A binder for this site on the ribonuclease VapC had to cover a patch of phenylalanine, leucine and isoleucine side chains bordered by acidic and small polar residues. Burying nonpolar surface is generally favorable, whereas carboxylates and backbone groups that lose their water need new partners.

The target sequence was: MTERYLADTSALVRFFRGQTGAEWDQAVSSGLVGVCEPVRQEYLRAVGGRPAYYEAAGLLHEIFPYFTVPDSCWTESAALQERLADASRHQSAGPVDLLVAVTATHHKLTVLHADLDYEAIATLTGQPVRRIDKPAG

The starting design, a helical minibinder of 71 residues, was: MSEVKLTEADRARLRRMEEDPEDRAAIEKLQRVVREEFGAEPSDRDYALLARAGRKNLRNVLIAVRRYRGQ

All structures and outcomes described here were computed from predicted models of the interface, and none was measured.

## Variant 1: position 68

Lysine was put in place of binder Tyr68, a helix 4 residue that only grazed target Glu62. With this change, predicted affinity stayed about where it was. The lysine found no lasting partner, although binder Arg67 gained a hydrogen bond to the backbone of target Ile63. The tyrosine apparently contributed little here, and the starting design was retained.

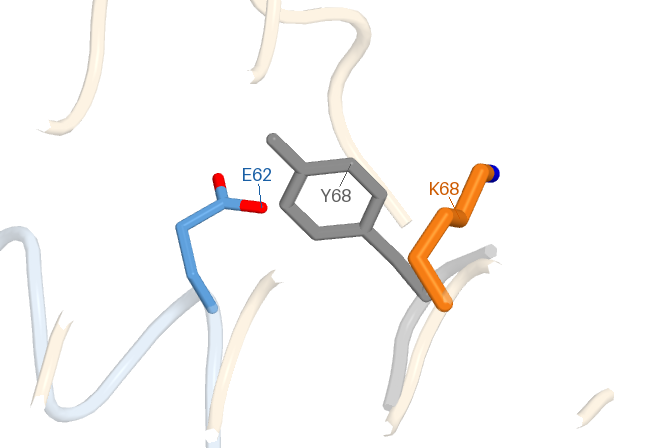
Lysine (orange) in place of binder Tyr68 (gray), with target Glu62 (blue). These views use one predicted model apiece and draw its polar contacts as dashes; the description keeps to bonds found in a majority of the models.

## Variant 2: position 67

Leucine was put in place of binder Arg67, which lay in helix 4 against target Ser29, Ile63 and Pro65 and hydrogen-bonded to the backbone of target Glu62. The variant was predicted to perform worse than the starting design. It could not be placed reliably on the target, possibly because leucine lacks the reach and polar tip of arginine.

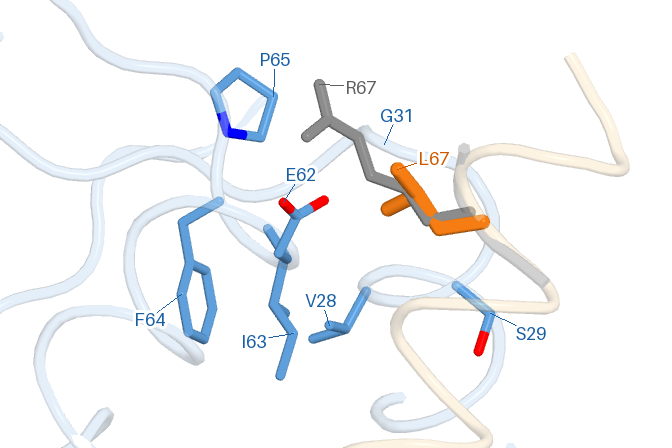
Leucine in place of binder Arg67, with target Ser29, Glu62, Ile63 and Pro65.

## Variant 3: position 59

Valine was put in place of binder Arg59 in helix 4. The arginine had formed a salt bridge with target Asp25 and hydrogen bonds to target Thr20 and the Phe15 backbone. Modelled engagement of the target waned sharply, and no dependable binding geometry emerged. A short hydrocarbon side chain can make none of these polar interactions, which probably explains the loss.

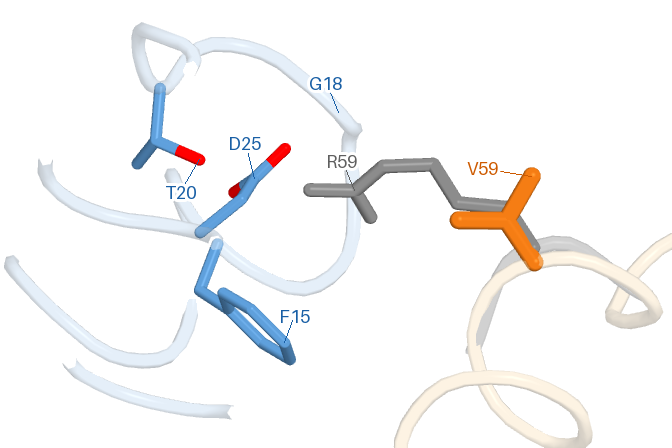
Valine in place of binder Arg59, superimposed on the earlier design's pose, with target Phe15, Thr20 and Asp25.

## Variant 4: position 67

Isoleucine was put in place of binder Arg67, the neighbor of target Ser29, Glu62, Ile63 and Pro65. The expected effect on affinity was detrimental relative to the starting design. The arrangement of the complex was uncertain, but the result suggested, as with leucine, that aliphatic bulk could not stand in for arginine.

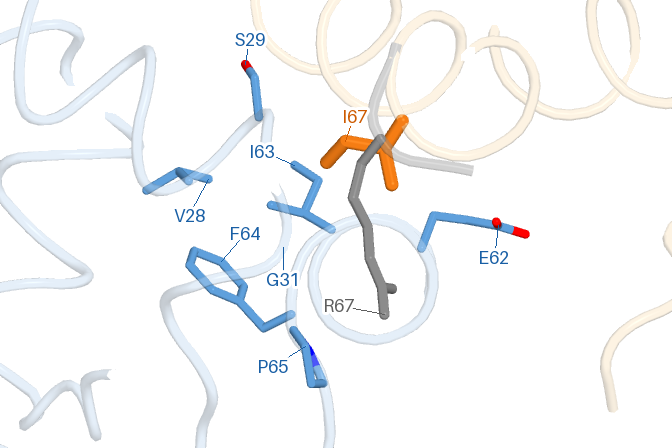
Isoleucine in place of binder Arg67, with target Ser29, Glu62, Ile63 and Pro65.

## Variant 5: position 57

Tyrosine was put in place of binder Asn57, which rested on target Leu59 from the loop between helices 3 and 4. The computed consequence for complex formation was a loss. No trustworthy pose was obtained, so contacts could not explain the result, although the loop may have accommodated a large ring poorly.

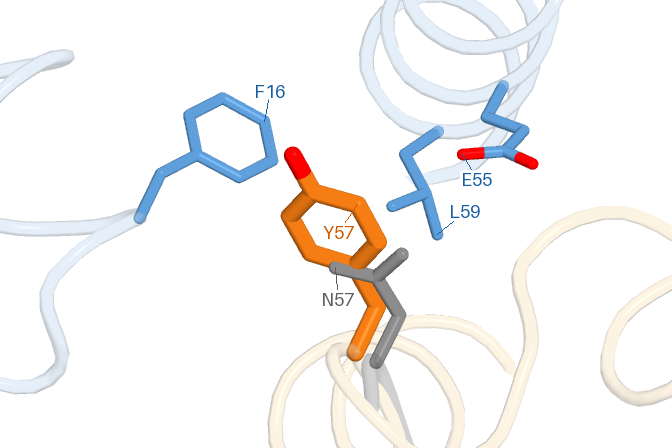
Tyrosine in place of binder Asn57, with target Phe16, Glu55 and Leu59.

## Variant 6: position 67

Proline was put in place of binder Arg67, which spanned target Ser29, Ile63, Pro65 and the Glu62 backbone. Given this change, the binder was expected to bind far worse than the starting design. Its position on the target was unresolved. Proline lacks a backbone amide hydrogen and probably disturbed helix 4, besides removing the arginine's contacts.

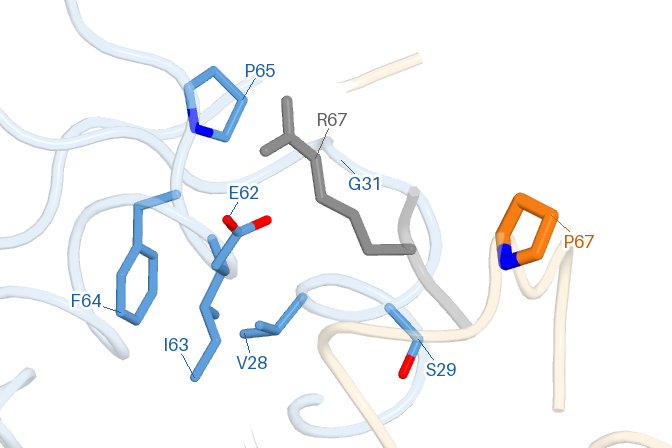
Proline in place of binder Arg67, superimposed on the earlier design's pose, with target Ser29, Glu62, Ile63 and Pro65.

## Variant 7: position 70

Arginine was put in place of binder Gly70, which sat at the end of helix 4 without a consistent target partner. With this change, predicted affinity rose. Arg70 hydrogen-bonded to target Ser29, and binder Ile63 also settled against that serine. The long side chain probably extended the interface to its polar rim, and replacing glycine may have steadied the helix. This variant became the best design so far.

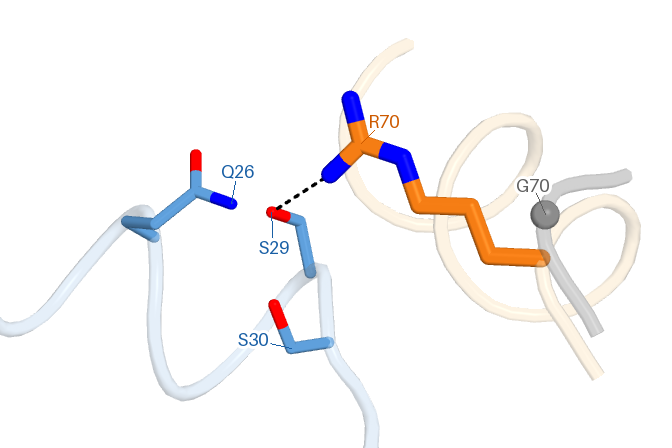
Arginine in place of binder Gly70, with target Gln26, Ser29 and Ser30.

## Variant 8: position 53

Asparagine was put in place of binder Ala53, which touched target Leu59 from helix 3. The variant was predicted to perform on par with the best design so far. Asparagine kept the leucine contact and seemed to add nothing further, and the change was not retained.

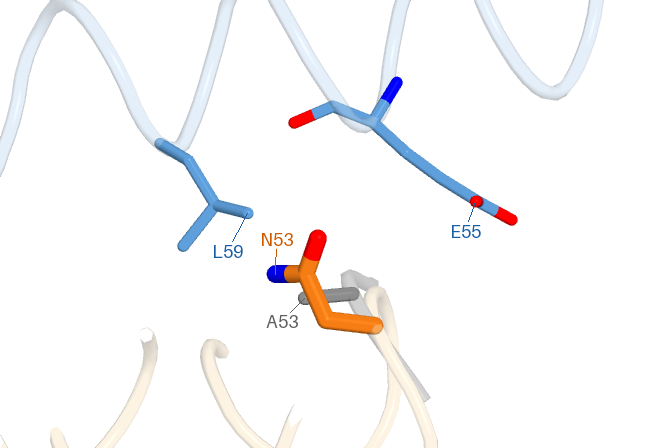
Asparagine in place of binder Ala53, with target Glu55 and Leu59.

## Variant 9: position 45

Proline was put in place of binder Arg45, which formed a salt bridge with target Glu62 from the start of helix 3. Modelled engagement persisted essentially unchanged. Proline made no sustained target contact, implying that the salt bridge was dispensable, and the first turn of a helix often tolerates this residue. The design kept Arg45.

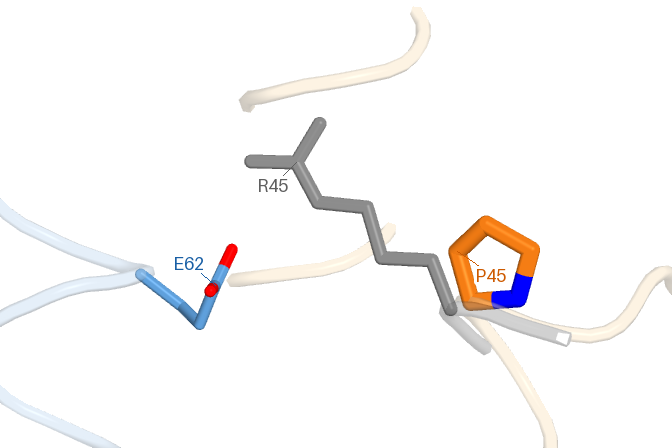
Proline in place of binder Arg45, with target Glu62.

## Variant 10: position 67

Phenylalanine was put in place of binder Arg67, which in the best design so far lay against target Ser29, Ile63 and Pro65. The predicted effect on affinity was detrimental. The ring kept those neighbors and added target Gly31, while binder Ile63 reached target Asp25. These contacts did not explain the decline, which may have reflected the loss of positive charge near an acidic surface.

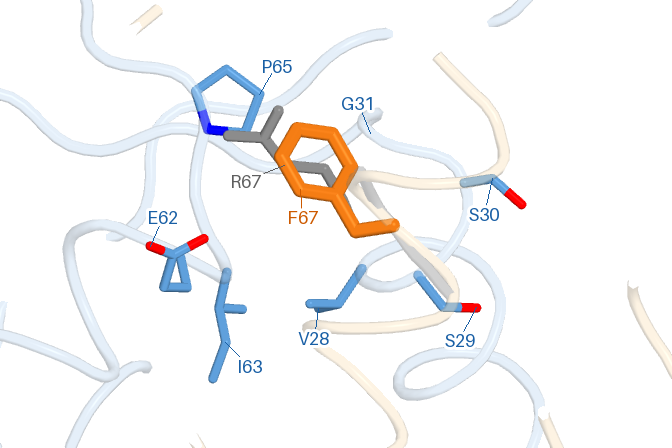
Phenylalanine in place of binder Arg67, with target Ser29, Gly31, Ile63 and Pro65.

## Variant 11: position 67

Histidine was put in place of binder Arg67, again beside target Ser29, Ile63 and Pro65. For complex formation, the computed consequence was a large loss. Histidine still touched the serine and isoleucine but no longer the proline. Being shorter and mostly neutral, it presumably supplied neither the reach nor the charge of arginine.

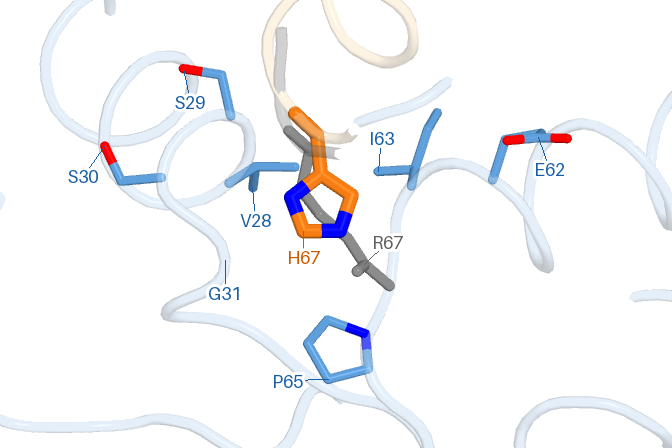
Histidine in place of binder Arg67, with target Ser29, Ile63 and Pro65.

## Variant 12: position 53

Glutamine was put in place of binder Ala53, whose methyl group met target Leu59. Given this change, the binder was expected to bind better. Gln53 preserved that contact, lay against target Glu55 and hydrogen-bonded to its backbone. Glutamine is one methylene longer than asparagine, which probably let its amide reach a partner that the shorter residue had missed. The best design so far now carried Gln53 and Arg70.

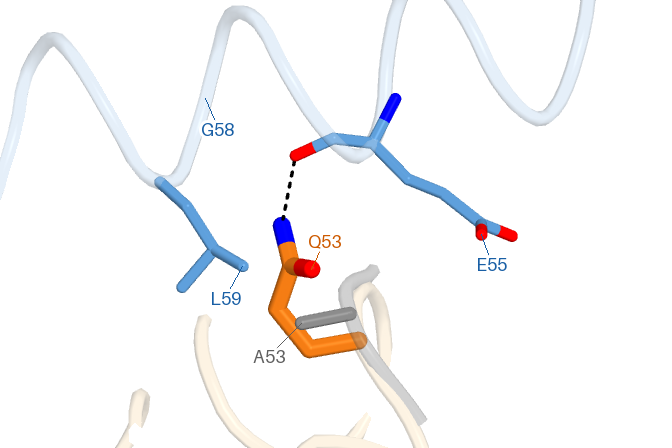
Glutamine in place of binder Ala53, with target Glu55, Gly58 and Leu59.

## Variant 13: position 64

Methionine was put in place of binder Ala64, a helix 4 residue seated against target Glu62. With this change, predicted affinity fell steeply. Methionine touched target Leu59, Glu62 and Ile63, and binder Arg59 gained packing against target Phe15. However, binder Leu49 parted from target Glu62, and binder Gln53 lost its hold on target Glu55. The added bulk probably pushed helix 3 away from the target.

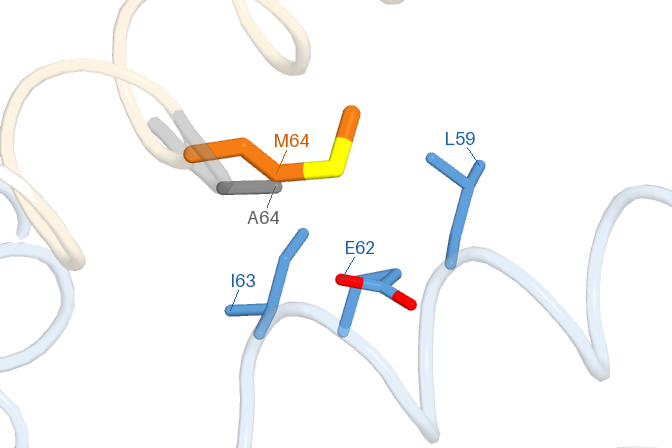
Methionine in place of binder Ala64, with target Leu59, Glu62 and Ile63.

## Variant 14: position 63

Glutamine was put in place of binder Ile63, which contacted target Phe15 and Ser29 from helix 4. In the prediction, the variant performed about as well as the best design so far. Glutamine stayed against Phe15 and hydrogen-bonded to the backbone of target Asp25. Target Ser29 gained packing from binder Arg70 but lost its backbone hydrogen bond with binder Arg67. These shifts may have cancelled out, and isoleucine was retained.

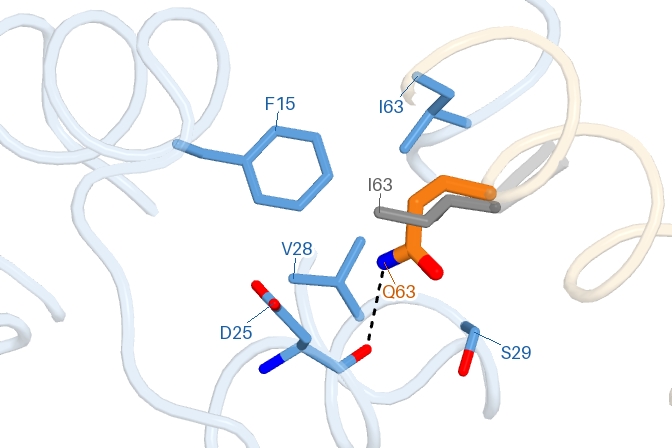
Glutamine in place of binder Ile63, with target Phe15, Asp25, Val28 and Ser29.

## Variant 15: position 67

Glutamate was put in place of binder Arg67, which then hydrogen-bonded to the target backbone at Ser29 and Glu62 and lay against target Ser29, Ile63 and Pro65. Predicted engagement waned greatly, and the model gave no reliable placement. Reversing the charge plausibly introduced repulsion from target Glu62.

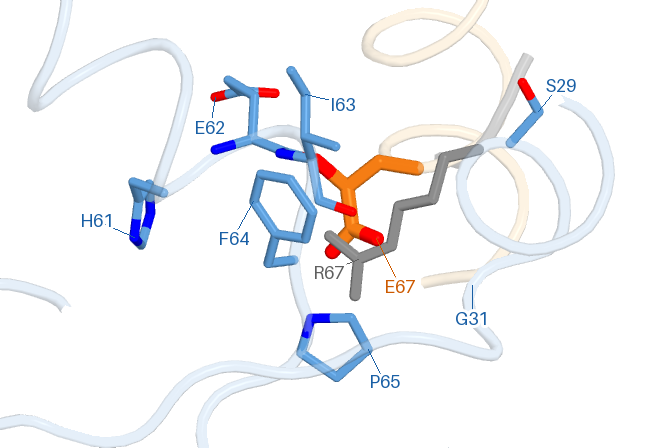
Glutamate in place of binder Arg67, with target Ser29, Glu62, Ile63 and Pro65.

## Variant 16: positions 66 and 68

Binder helix 4 received histidine in place of Arg66 and alanine in place of Tyr68. The arginine had only brushed target Ser29, while the tyrosine by now rested on target Glu62. The expected effect on affinity was strongly detrimental.

His66 remained marginal, and Ala68 had no regular partner. Binder Asn60 lost contact with target Phe16, and target Glu62 lost packing from binder Ala64 and its hydrogen bond from binder Arg67, although binder Arg70 reached target Ser30. Helix 4 may have shifted, but the two changes were not tested separately.

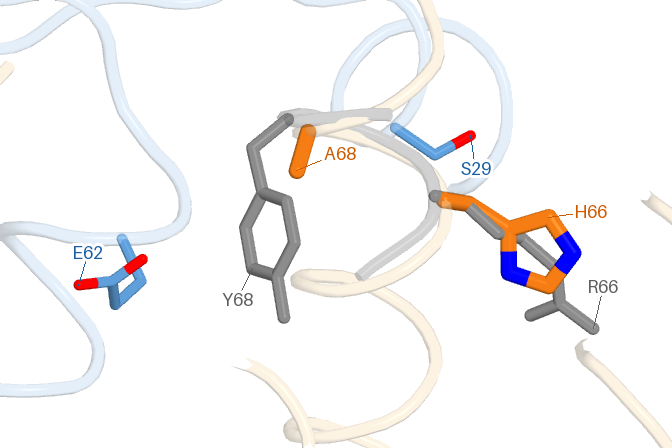
Histidine in place of binder Arg66 and alanine in place of binder Tyr68, with target Ser29 and Glu62.

## Variant 17: positions 52 and 67

The binder received alanine in place of Arg52 and tryptophan in place of Arg67. Arg52, in helix 3, had scarcely reached target Glu55, whereas Arg67 engaged target Ser29, Glu62, Ile63 and Pro65. The computed consequence for complex formation was a large loss, with no well-defined pose. Earlier variants made removal of Arg67 a plausible cause, but a contribution from position 52 could not be excluded.

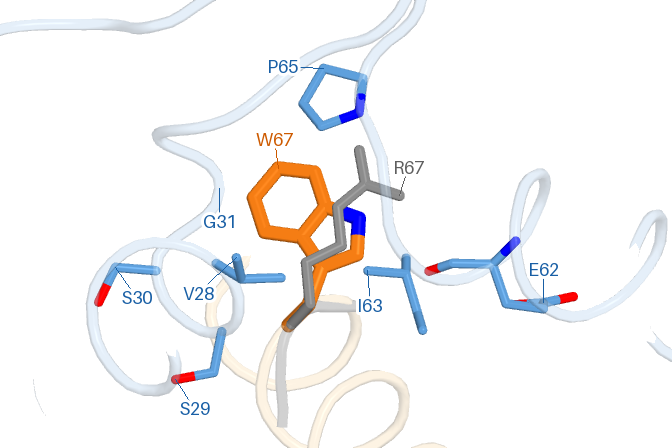
Tryptophan in place of binder Arg67, with target Ser29, Glu62, Ile63 and Pro65.

## Variant 18: positions 60 and 68

Binder helix 4 received leucine in place of Asn60 and histidine in place of Tyr68. The asparagine had touched target Phe16 and Leu59, and the tyrosine target Glu62. Given both changes, the binder was expected to bind far better than the best design so far.

Leu60 nestled among target Phe15, Phe16, Leu59 and Ile63. His68 lay against target Glu62 and hydrogen-bonded to its side chain and backbone, while binder Ile63 gained contact with target Val28. Leucine probably suited the nonpolar patch better than an amide, and histidine appeared to complement the acidic edge. Neither change could be credited alone, and both were kept.

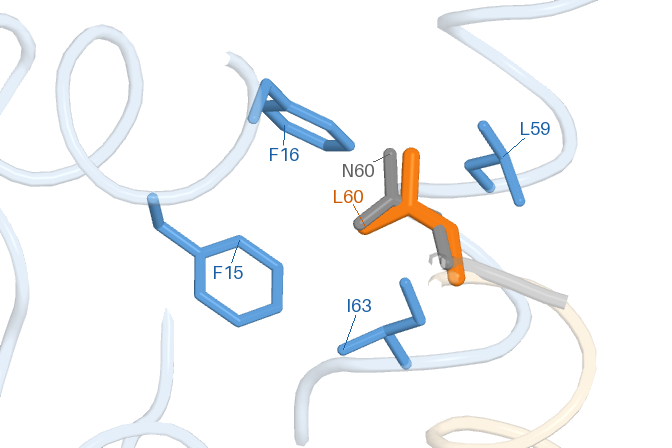
Leucine in place of binder Asn60, with target Phe15, Phe16, Leu59 and Ile63.

## The design and the site's preferences

Variant 18 was the best design overall, differing from the start by Gln53, Leu60, His68 and Arg70. It was predicted to bind far better than the starting design, and its interface was modelled with confidence.

Its sequence was: MSEVKLTEADRARLRRMEEDPEDRAAIEKLQRVVREEFGAEPSDRDYALLARQGRKNLRLVLIAVRRHRRQ

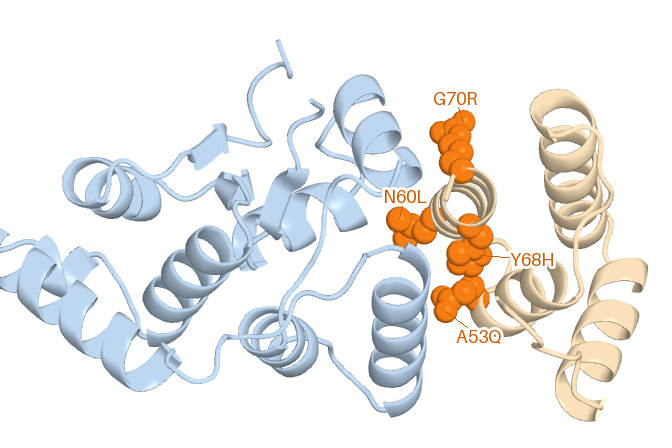
The final complex, with the target in pale blue, the binder in pale orange and side chains that differ from the start as orange spheres.

The predictions favored an interface carried mainly by binder helix 4, with a nonpolar center and hydrogen-bonding edges. Leucine at position 60, over the target's hydrophobic patch, was favored together with histidine at 68, beside target Glu62. Long, positively charged arginines were preferred at position 59, facing target Asp25, at 67, spanning target Ser29 and the Glu62 backbone, and at 70, reaching target Ser29. On helix 3, position 53 benefited from an amide long enough to reach the backbone of target Glu55.

Binder position 45 tolerated proline, and position 63 tolerated glutamine. The predictions disfavored every tested replacement of binder Arg67, as well as valine at 59, tyrosine at loop position 57, histidine at 66 paired with alanine at 68, and bulky methionine at 64, where the small alanine appeared to let both helices stay against the target.